Side-chain changes in a minibinder against a DUF1858 domain

A tryptophan on one of the target's helices marked this binding site, alongside several phenylalanines and flanking arginines. The target was a bacterial DUF1858 domain-containing protein, and the binder was a 93-residue miniprotein that faced it with two helices. All structures and binding effects described here came from prediction rather than experiment.

Target sequence: MSERITPETRVRPILERWPSTYEVFRSHGCPDMRRGLFAITARFMPLRWAARFHRVPLQKLLDELNACAEREQR

Starting binder: SLSAAEKALAEAQDIVMERIMGEQIKIVAKAKKKLAKKKSPKLMKKVYEVVTKMGLKVERIKNENPGMDPAELEKILLEVVAEHEKEIEAILN

Folding the sequences together gives this model.
């Protein structure tokens, strides 16, 4: 059992490591961060900033992202 | 290990970096709206390159100046962001 995603993990690596996390970000109103201009900013943005910018409680986002990552590792 | 003063400085710089990211996000959102109307892959590529250059320069300046006064860092980075915003506007307007 491992917790891999933290408040300091940058958004782009999350999407690259666990592709299904894309749907988690989109469900919270985040722009498409896989391609295009927002993929660039996601490269430099810790998760805690993304949560703040999109007004999502950080713990809720972490829980959903880590649940998604765990499902992919199975 | 970091002293209390070094940790306080890093935290203050981190607040600056978050603000600067927020400004970059605003620029990107505005550019995305204009690009959607133009439907031009060439313009999209040019804007993509400028946004990448901006992000890399912001990160480079932060990494090269770990001891810089946060107010000075903010001033420098806001100028970098403003310069790249003008470049994007020139492409799209």
């Amino acid at each position: 059992m491992s917790e891999r995603i933290t408040p300091e993990t940058r958004v782009r690596p999350i999407l690259e490591r666990w592709p299904s996390t894309y749907e988690v970000f989109r469900s919270h109103g985040c722009p498409d961060m896989r391609r295009g201009l927002f993929a660039i900013t996601a490269r430099f943005m810790p998760l805690r900033w993304a949560a703040r910018f999109h007004r999502v409680p950080l713990q809720k986002l972490l829980d959903e992202l880590n649940a998604c990552a765990e499902r992919e590792q199975r | 290990s970091l002293s209390a003063a070094e940790k306080a400085l890093a935290e203050a710089q981190d607040i600056v970096m978050e603000r600067i990211m927020g400004e970059q996000i605003k620029i990107v959102a505005k550019a995305k709206k204009k690009l959607a109307k133009k439907k031009s892959p060439k313009l999209m590529k040019k804007v993509y390159e400028v946004v990448t250059k901006m992000g890399l320069k912001v990160e480079r300046i932060k990494n090269e100046n770990p001891g810089m006064d946060p107010a000075e860092l903010e001033k420098i980075l806001l100028e970098v962001v403003a310069e790249h915003e003008k470049e994007i506007e020139a492409i799209l307007n």

Each mutant carried one change in the binder and was compared with the parent sequence, meaning the best design up to that point.

The first change was Val28Phe, in helix 1, where valine rested against the target's Leu37 and Phe38. It was expected to hurt badly. The binder adopted a different pose, with the ring on the target's Ile40, Thr41 and Phe44, which suggested that the original space was too small for it.

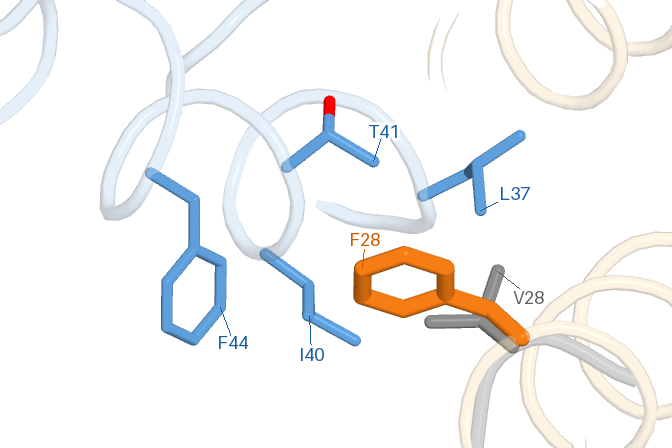
Val28Phe with the old binder overlaid on the new pose, showing the old side chain in gray, the new in orange, and target Leu37, Ile40, Thr41 and Phe44 in blue. The close-ups each come from a single predicted structure, whose polar contacts are dashed; the text follows the consensus of the predictions, so the two can differ.

In helix 2, Glu59Met replaced a glutamate that formed a salt bridge with the target's Arg10 and lay against Phe44. Predicted binding hardly moved. Methionine kept the Phe44 contact, so the salt bridge appeared dispensable.

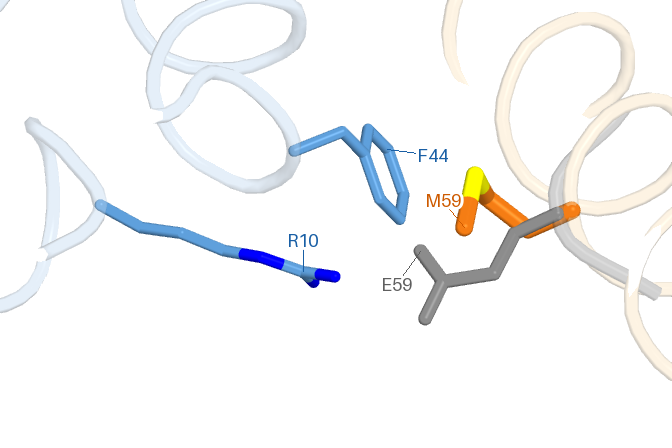
Glu59Met with target Arg10 and Phe44.

Tyr48Met took from helix 2 a ring that covered the target's Gly36, Leu37 and Ile40. This was expected to hurt a great deal. The pose changed, leaving methionine against the target's Trp49. A thin, flexible chain probably could not replace tyrosine's broad surface.

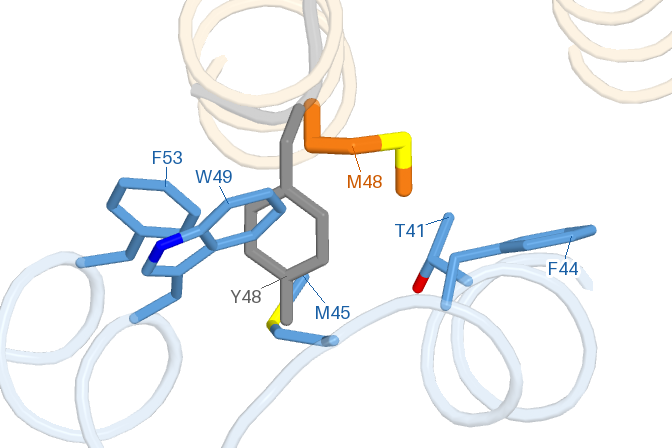
Tyr48Met near target Phe44, Trp49 and Phe53, with the old binder overlaid on the new pose.

Glu18Arg reversed the charge of a helix 1 residue that paired with the target's Arg52 and touched Trp49 and Phe53. The expected harm was large, and no reliable binding arrangement emerged. Repulsion from Arg52, and perhaps the target's nearby Arg48, was a likely cause.

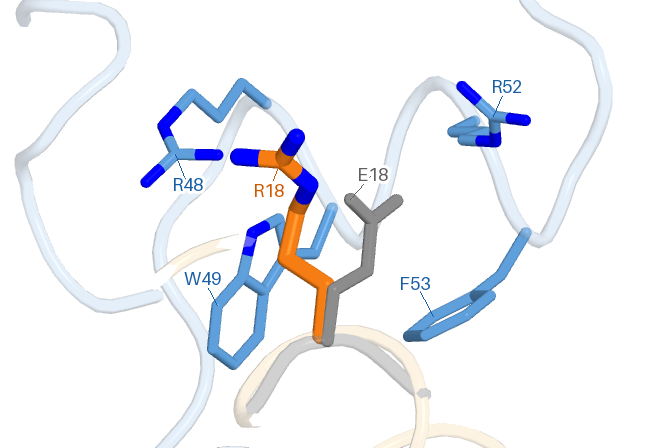
Glu18Arg overlaid on the earlier pose, with target Arg48, Trp49, Arg52 and Phe53.

Gln24Ala shortened a helix 1 side chain that only grazed the target's Thr41. It was expected to hurt severely, and the complex could not be modelled with confidence. So slight a contact did not explain the result.

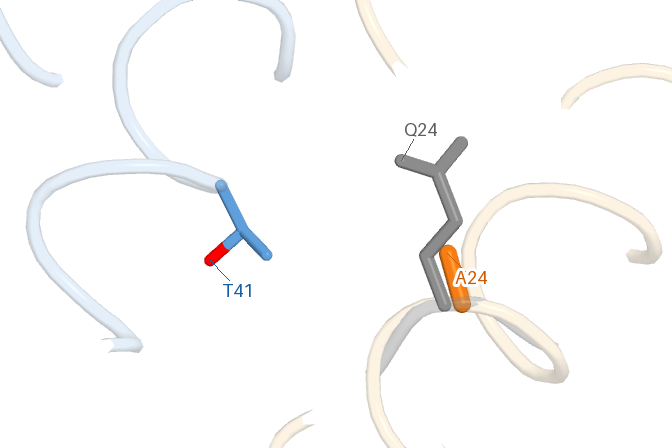
Gln24Ala with target Thr41.

Next came Ile25Leu, in helix 1, where isoleucine sat among the target's Phe38, Thr41, Met45 and Phe53. The change was expected to help, and this mutant became the parent sequence. Leucine touched the same four residues. Branching one carbon farther from the backbone may have fitted the hollow better, and leucine also generally favors helices more than isoleucine does.

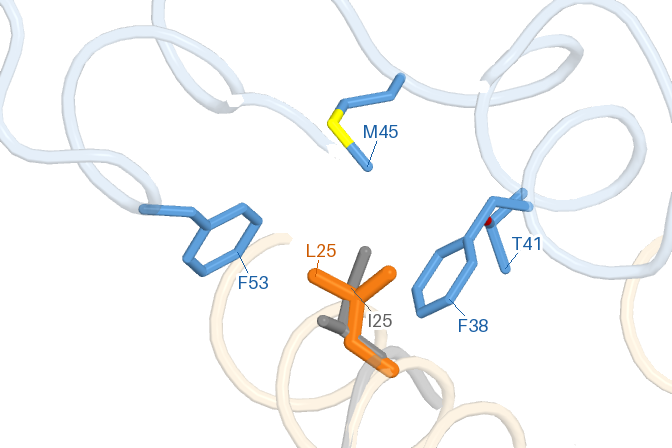
Ile25Leu with target Phe38, Thr41, Met45 and Phe53.

Leu25Glu put a carboxylate where leucine met those four target residues. Predicted binding suffered heavily, with no dependable pose. Burying a charge in such oily surroundings probably cost too much.

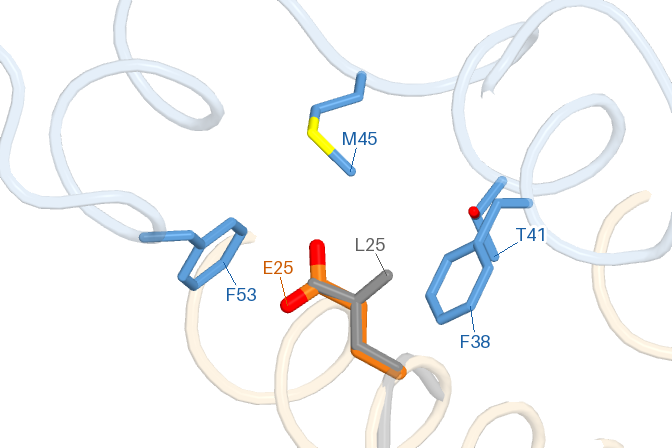
Leu25Glu overlaid on the earlier pose, with target Phe38, Thr41, Met45 and Phe53.

Leu25Phe placed an aromatic ring in the same hollow. This was expected to hurt, though less than glutamate. The ring touched the target's Phe38, Thr41 and Met45 but missed Phe53, and the binder's Met21 lost contact with Thr41. The position seemed to be selective for size and shape as well as hydrophobicity.

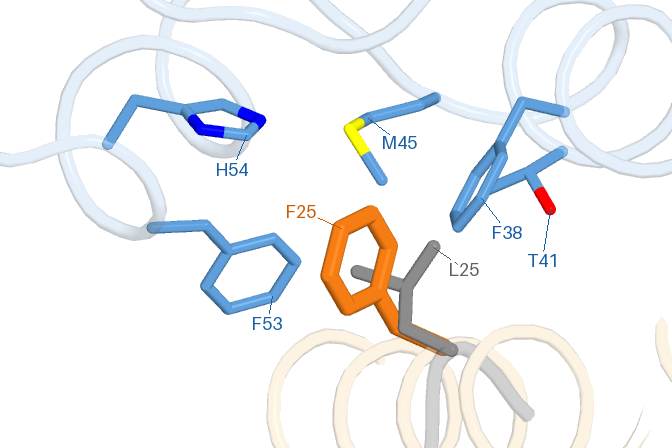
Leu25Phe with target Phe38, Thr41, Met45, Phe53 and His54.

Farther along helix 1, Ala31Phe enlarged a residue that just brushed the target's Leu37. The mutant was expected to hurt binding greatly and gave no trustworthy pose. There may have been no room for a ring between the binder and Leu37.

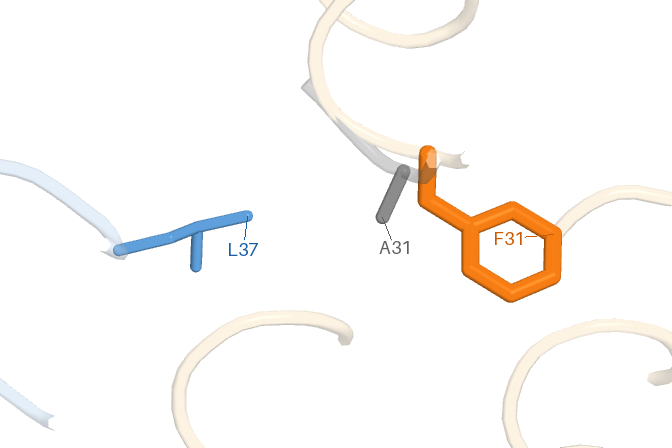
Ala31Phe overlaid on the earlier pose, with target Leu37.

Asp14Ala removed the helix 1 aspartate that formed a salt bridge with the target's Arg48. A large loss of binding was expected, and the binder could no longer be placed confidently. The charge pair plausibly anchored this end of the interface.

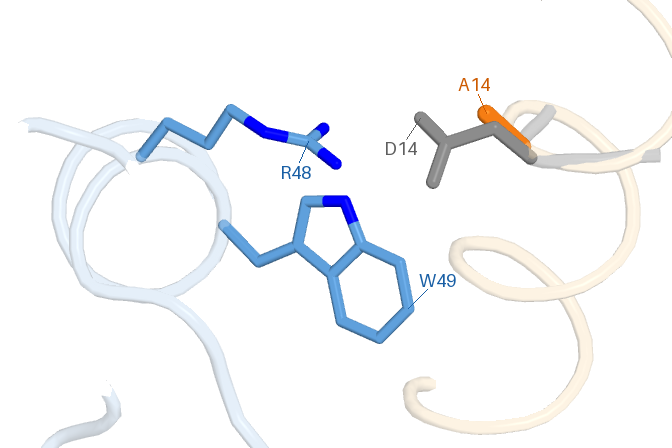
Asp14Ala overlaid on the earlier pose, with target Arg48 and Trp49.

Glu59Leu returned to the glutamate beside the target's Arg10 and Phe44. The change was expected to hurt sharply. Leucine still met Phe44, while the binder's Met21 lost Thr41. Because methionine had given up the same salt bridge harmlessly, albeit in an earlier parent sequence, leucine's shorter, branched shape was the likelier problem.

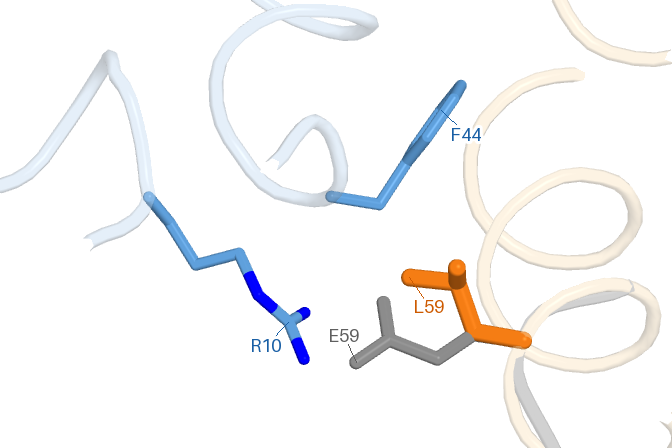
Glu59Leu with target Arg10 and Phe44, the old binder overlaid on the new pose.

Lys32Ser trimmed a helix 1 lysine that leaned on the target's Phe38. This was expected to help, and it was carried into the parent sequence alongside Leu25. Serine itself made only faint contact with Leu37 and Phe38, but the binder's Val28 gained the target's Thr41, and its Leu35 and Val51 both gained Leu37. Removing the long, charged chain apparently let the surfaces settle closer.

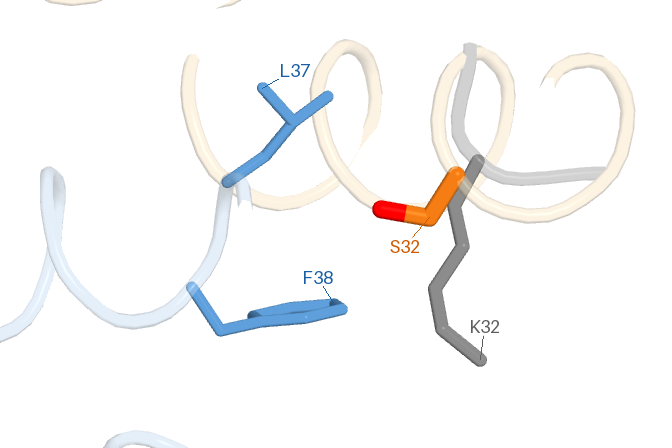
Lys32Ser with target Leu37 and Phe38.

Ser32Gln lengthened that side chain again, replacing the serine that skimmed the target's Leu37 and Phe38. It was expected to make little difference, so serine stayed. Glutamine packed against both residues and hydrogen-bonded to the Leu37 backbone, while the binder's Val51 lost Leu37. The gains and the loss may have cancelled.

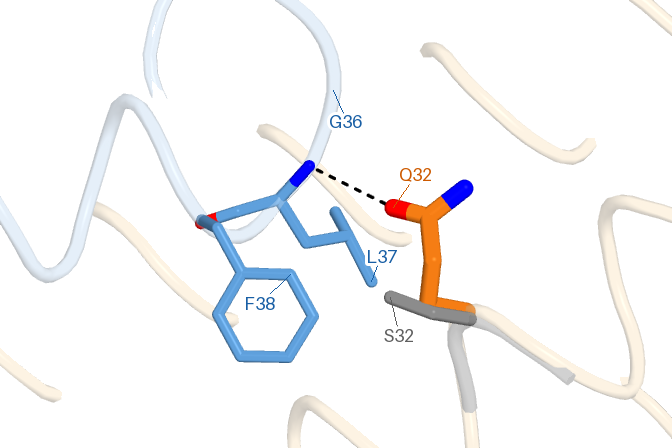
Ser32Gln with target Gly36, Leu37 and Phe38.

In helix 2, Leu56Asn swapped a leucine lying against the target's Phe44 for a polar residue. Neither help nor harm was expected. Asparagine scarcely reached the ring, suggesting that this contact contributed little, perhaps because the binder's Met21 and Glu59 also covered Phe44.

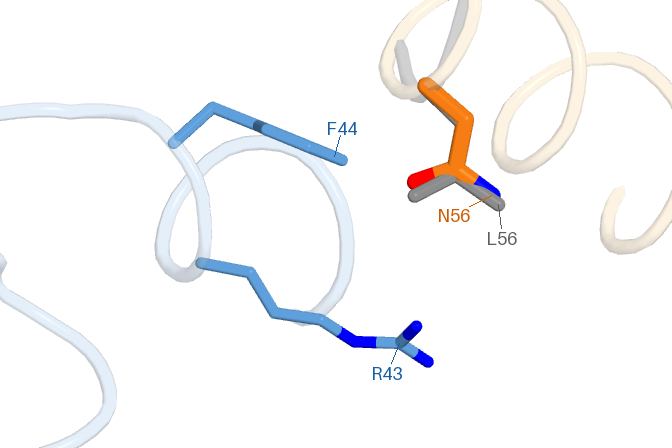
Leu56Asn with target Arg43 and Phe44.

Glu18Ile replaced the glutamate that now packed against the target's Trp49, Arg52 and Phe53 while pairing with Arg52. Expected binding stayed about level. Isoleucine kept all three packing contacts without the salt bridge, though the binder's Val28 lost Thr41. The earlier trouble with arginine therefore seemed to come from adding a positive charge more than from losing a negative one.

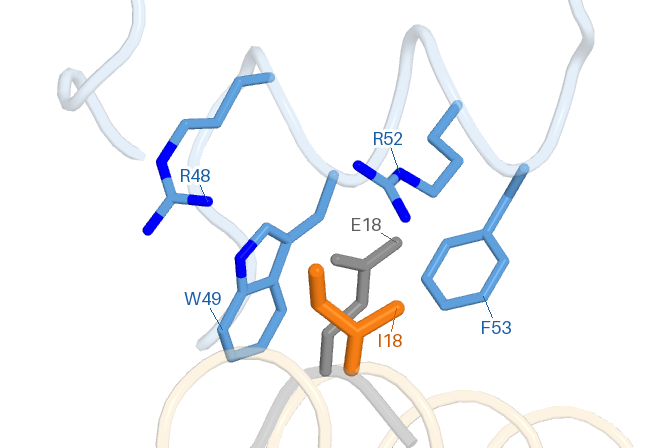
Glu18Ile with target Arg48, Trp49, Arg52 and Phe53.

Ser32Thr added a methyl group to the serine at the edge of the target's Leu37 and Phe38. The predicted effect was negligible. Threonine packed against Phe38, so this position appeared to accept several uncharged polar residues about equally.

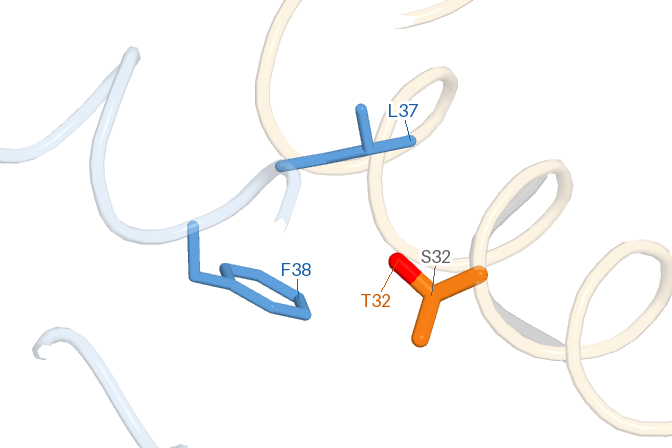
Ser32Thr with target Leu37 and Phe38.

Glu59Lys reversed the charge of the residue that paired with the target's Arg10 and touched Phe44. It was expected to leave binding much as it was. Lysine kept the Phe44 contact, and the binder's Val28 lost Thr41. Like methionine, its long, flexible chain could presumably lie along the ring, in this case with the charge turned away from Arg10.

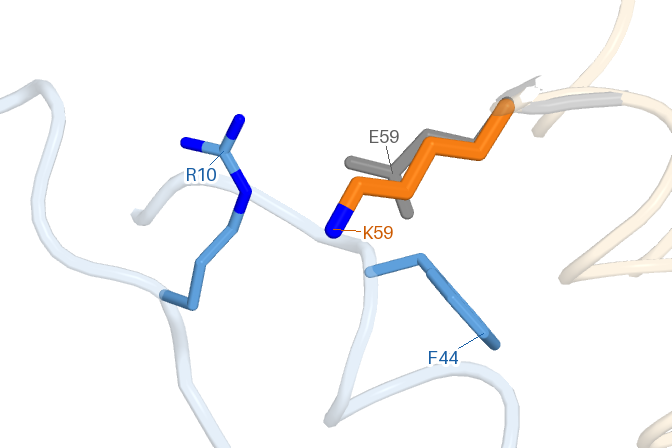
Glu59Lys with target Arg10 and Phe44.

Glu18Met exchanged the glutamate beside the target's Trp49, Arg52 and Phe53 for a neutral, unbranched chain. No appreciable change in binding was expected, and glutamate remained. Methionine packed against all three residues, and the binder's Val28 again lost Thr41. As with isoleucine, nonpolar contact probably made up for the salt bridge.

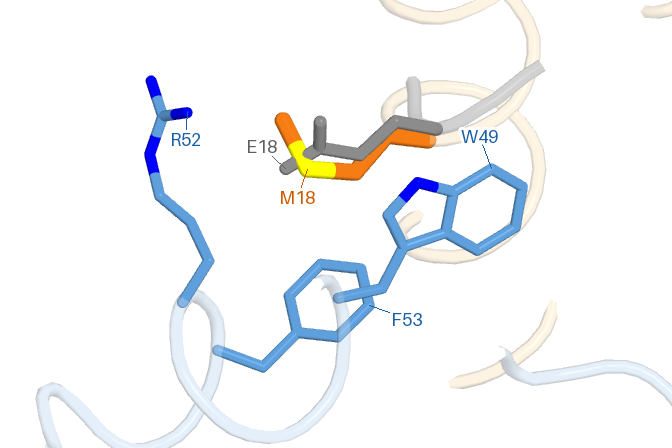
Glu18Met with target Trp49, Arg52 and Phe53.

The best design overall combined Ile25Leu and Lys32Ser. It was predicted to bind far better than the starting binder, with a confidently modelled interface.

Final binder: SLSAAEKALAEAQDIVMERIMGEQLKIVAKASKKLAKKKSPKLMKKVYEVVTKMGLKVERIKNENPGMDPAELEKILLEVVAEHEKEIEAILN

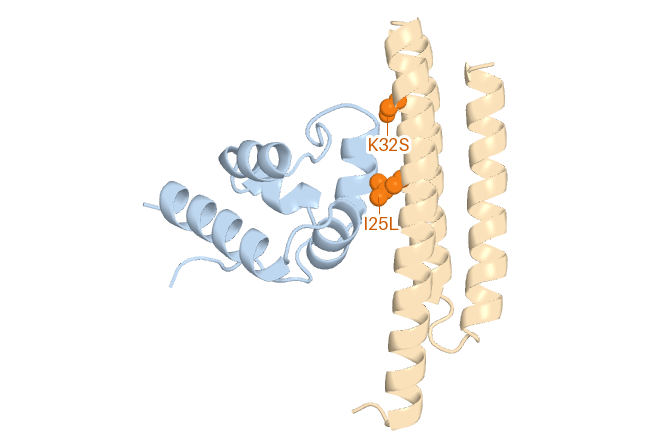
The final complex, with the target pale blue, the binder pale orange and the changed side chains as orange spheres.

The predictions favored a closely fitted hydrophobic center, with leucine at binder position 25, valine at 28 and tyrosine at 48 covering the target's surface from Leu37 to Phe53. The binder's Met17 and Met21 met the target's Trp49, and its Leu35, Met44, Val47 and Val51 surrounded Leu37, although none of these was varied. Phenylalanine at 25, 28 or 31, glutamate at 25 and methionine at 48 were all disfavored.

Around that center, the predictions favored keeping the binder's Asp14 opposite the target's Arg48, keeping Gln24, and using an uncharged polar residue instead of lysine at 32. Binder position 18 accepted glutamate, isoleucine or methionine but not arginine, and 56 tolerated asparagine. Position 59 took long, unbranched chains regardless of charge, with leucine the one to avoid.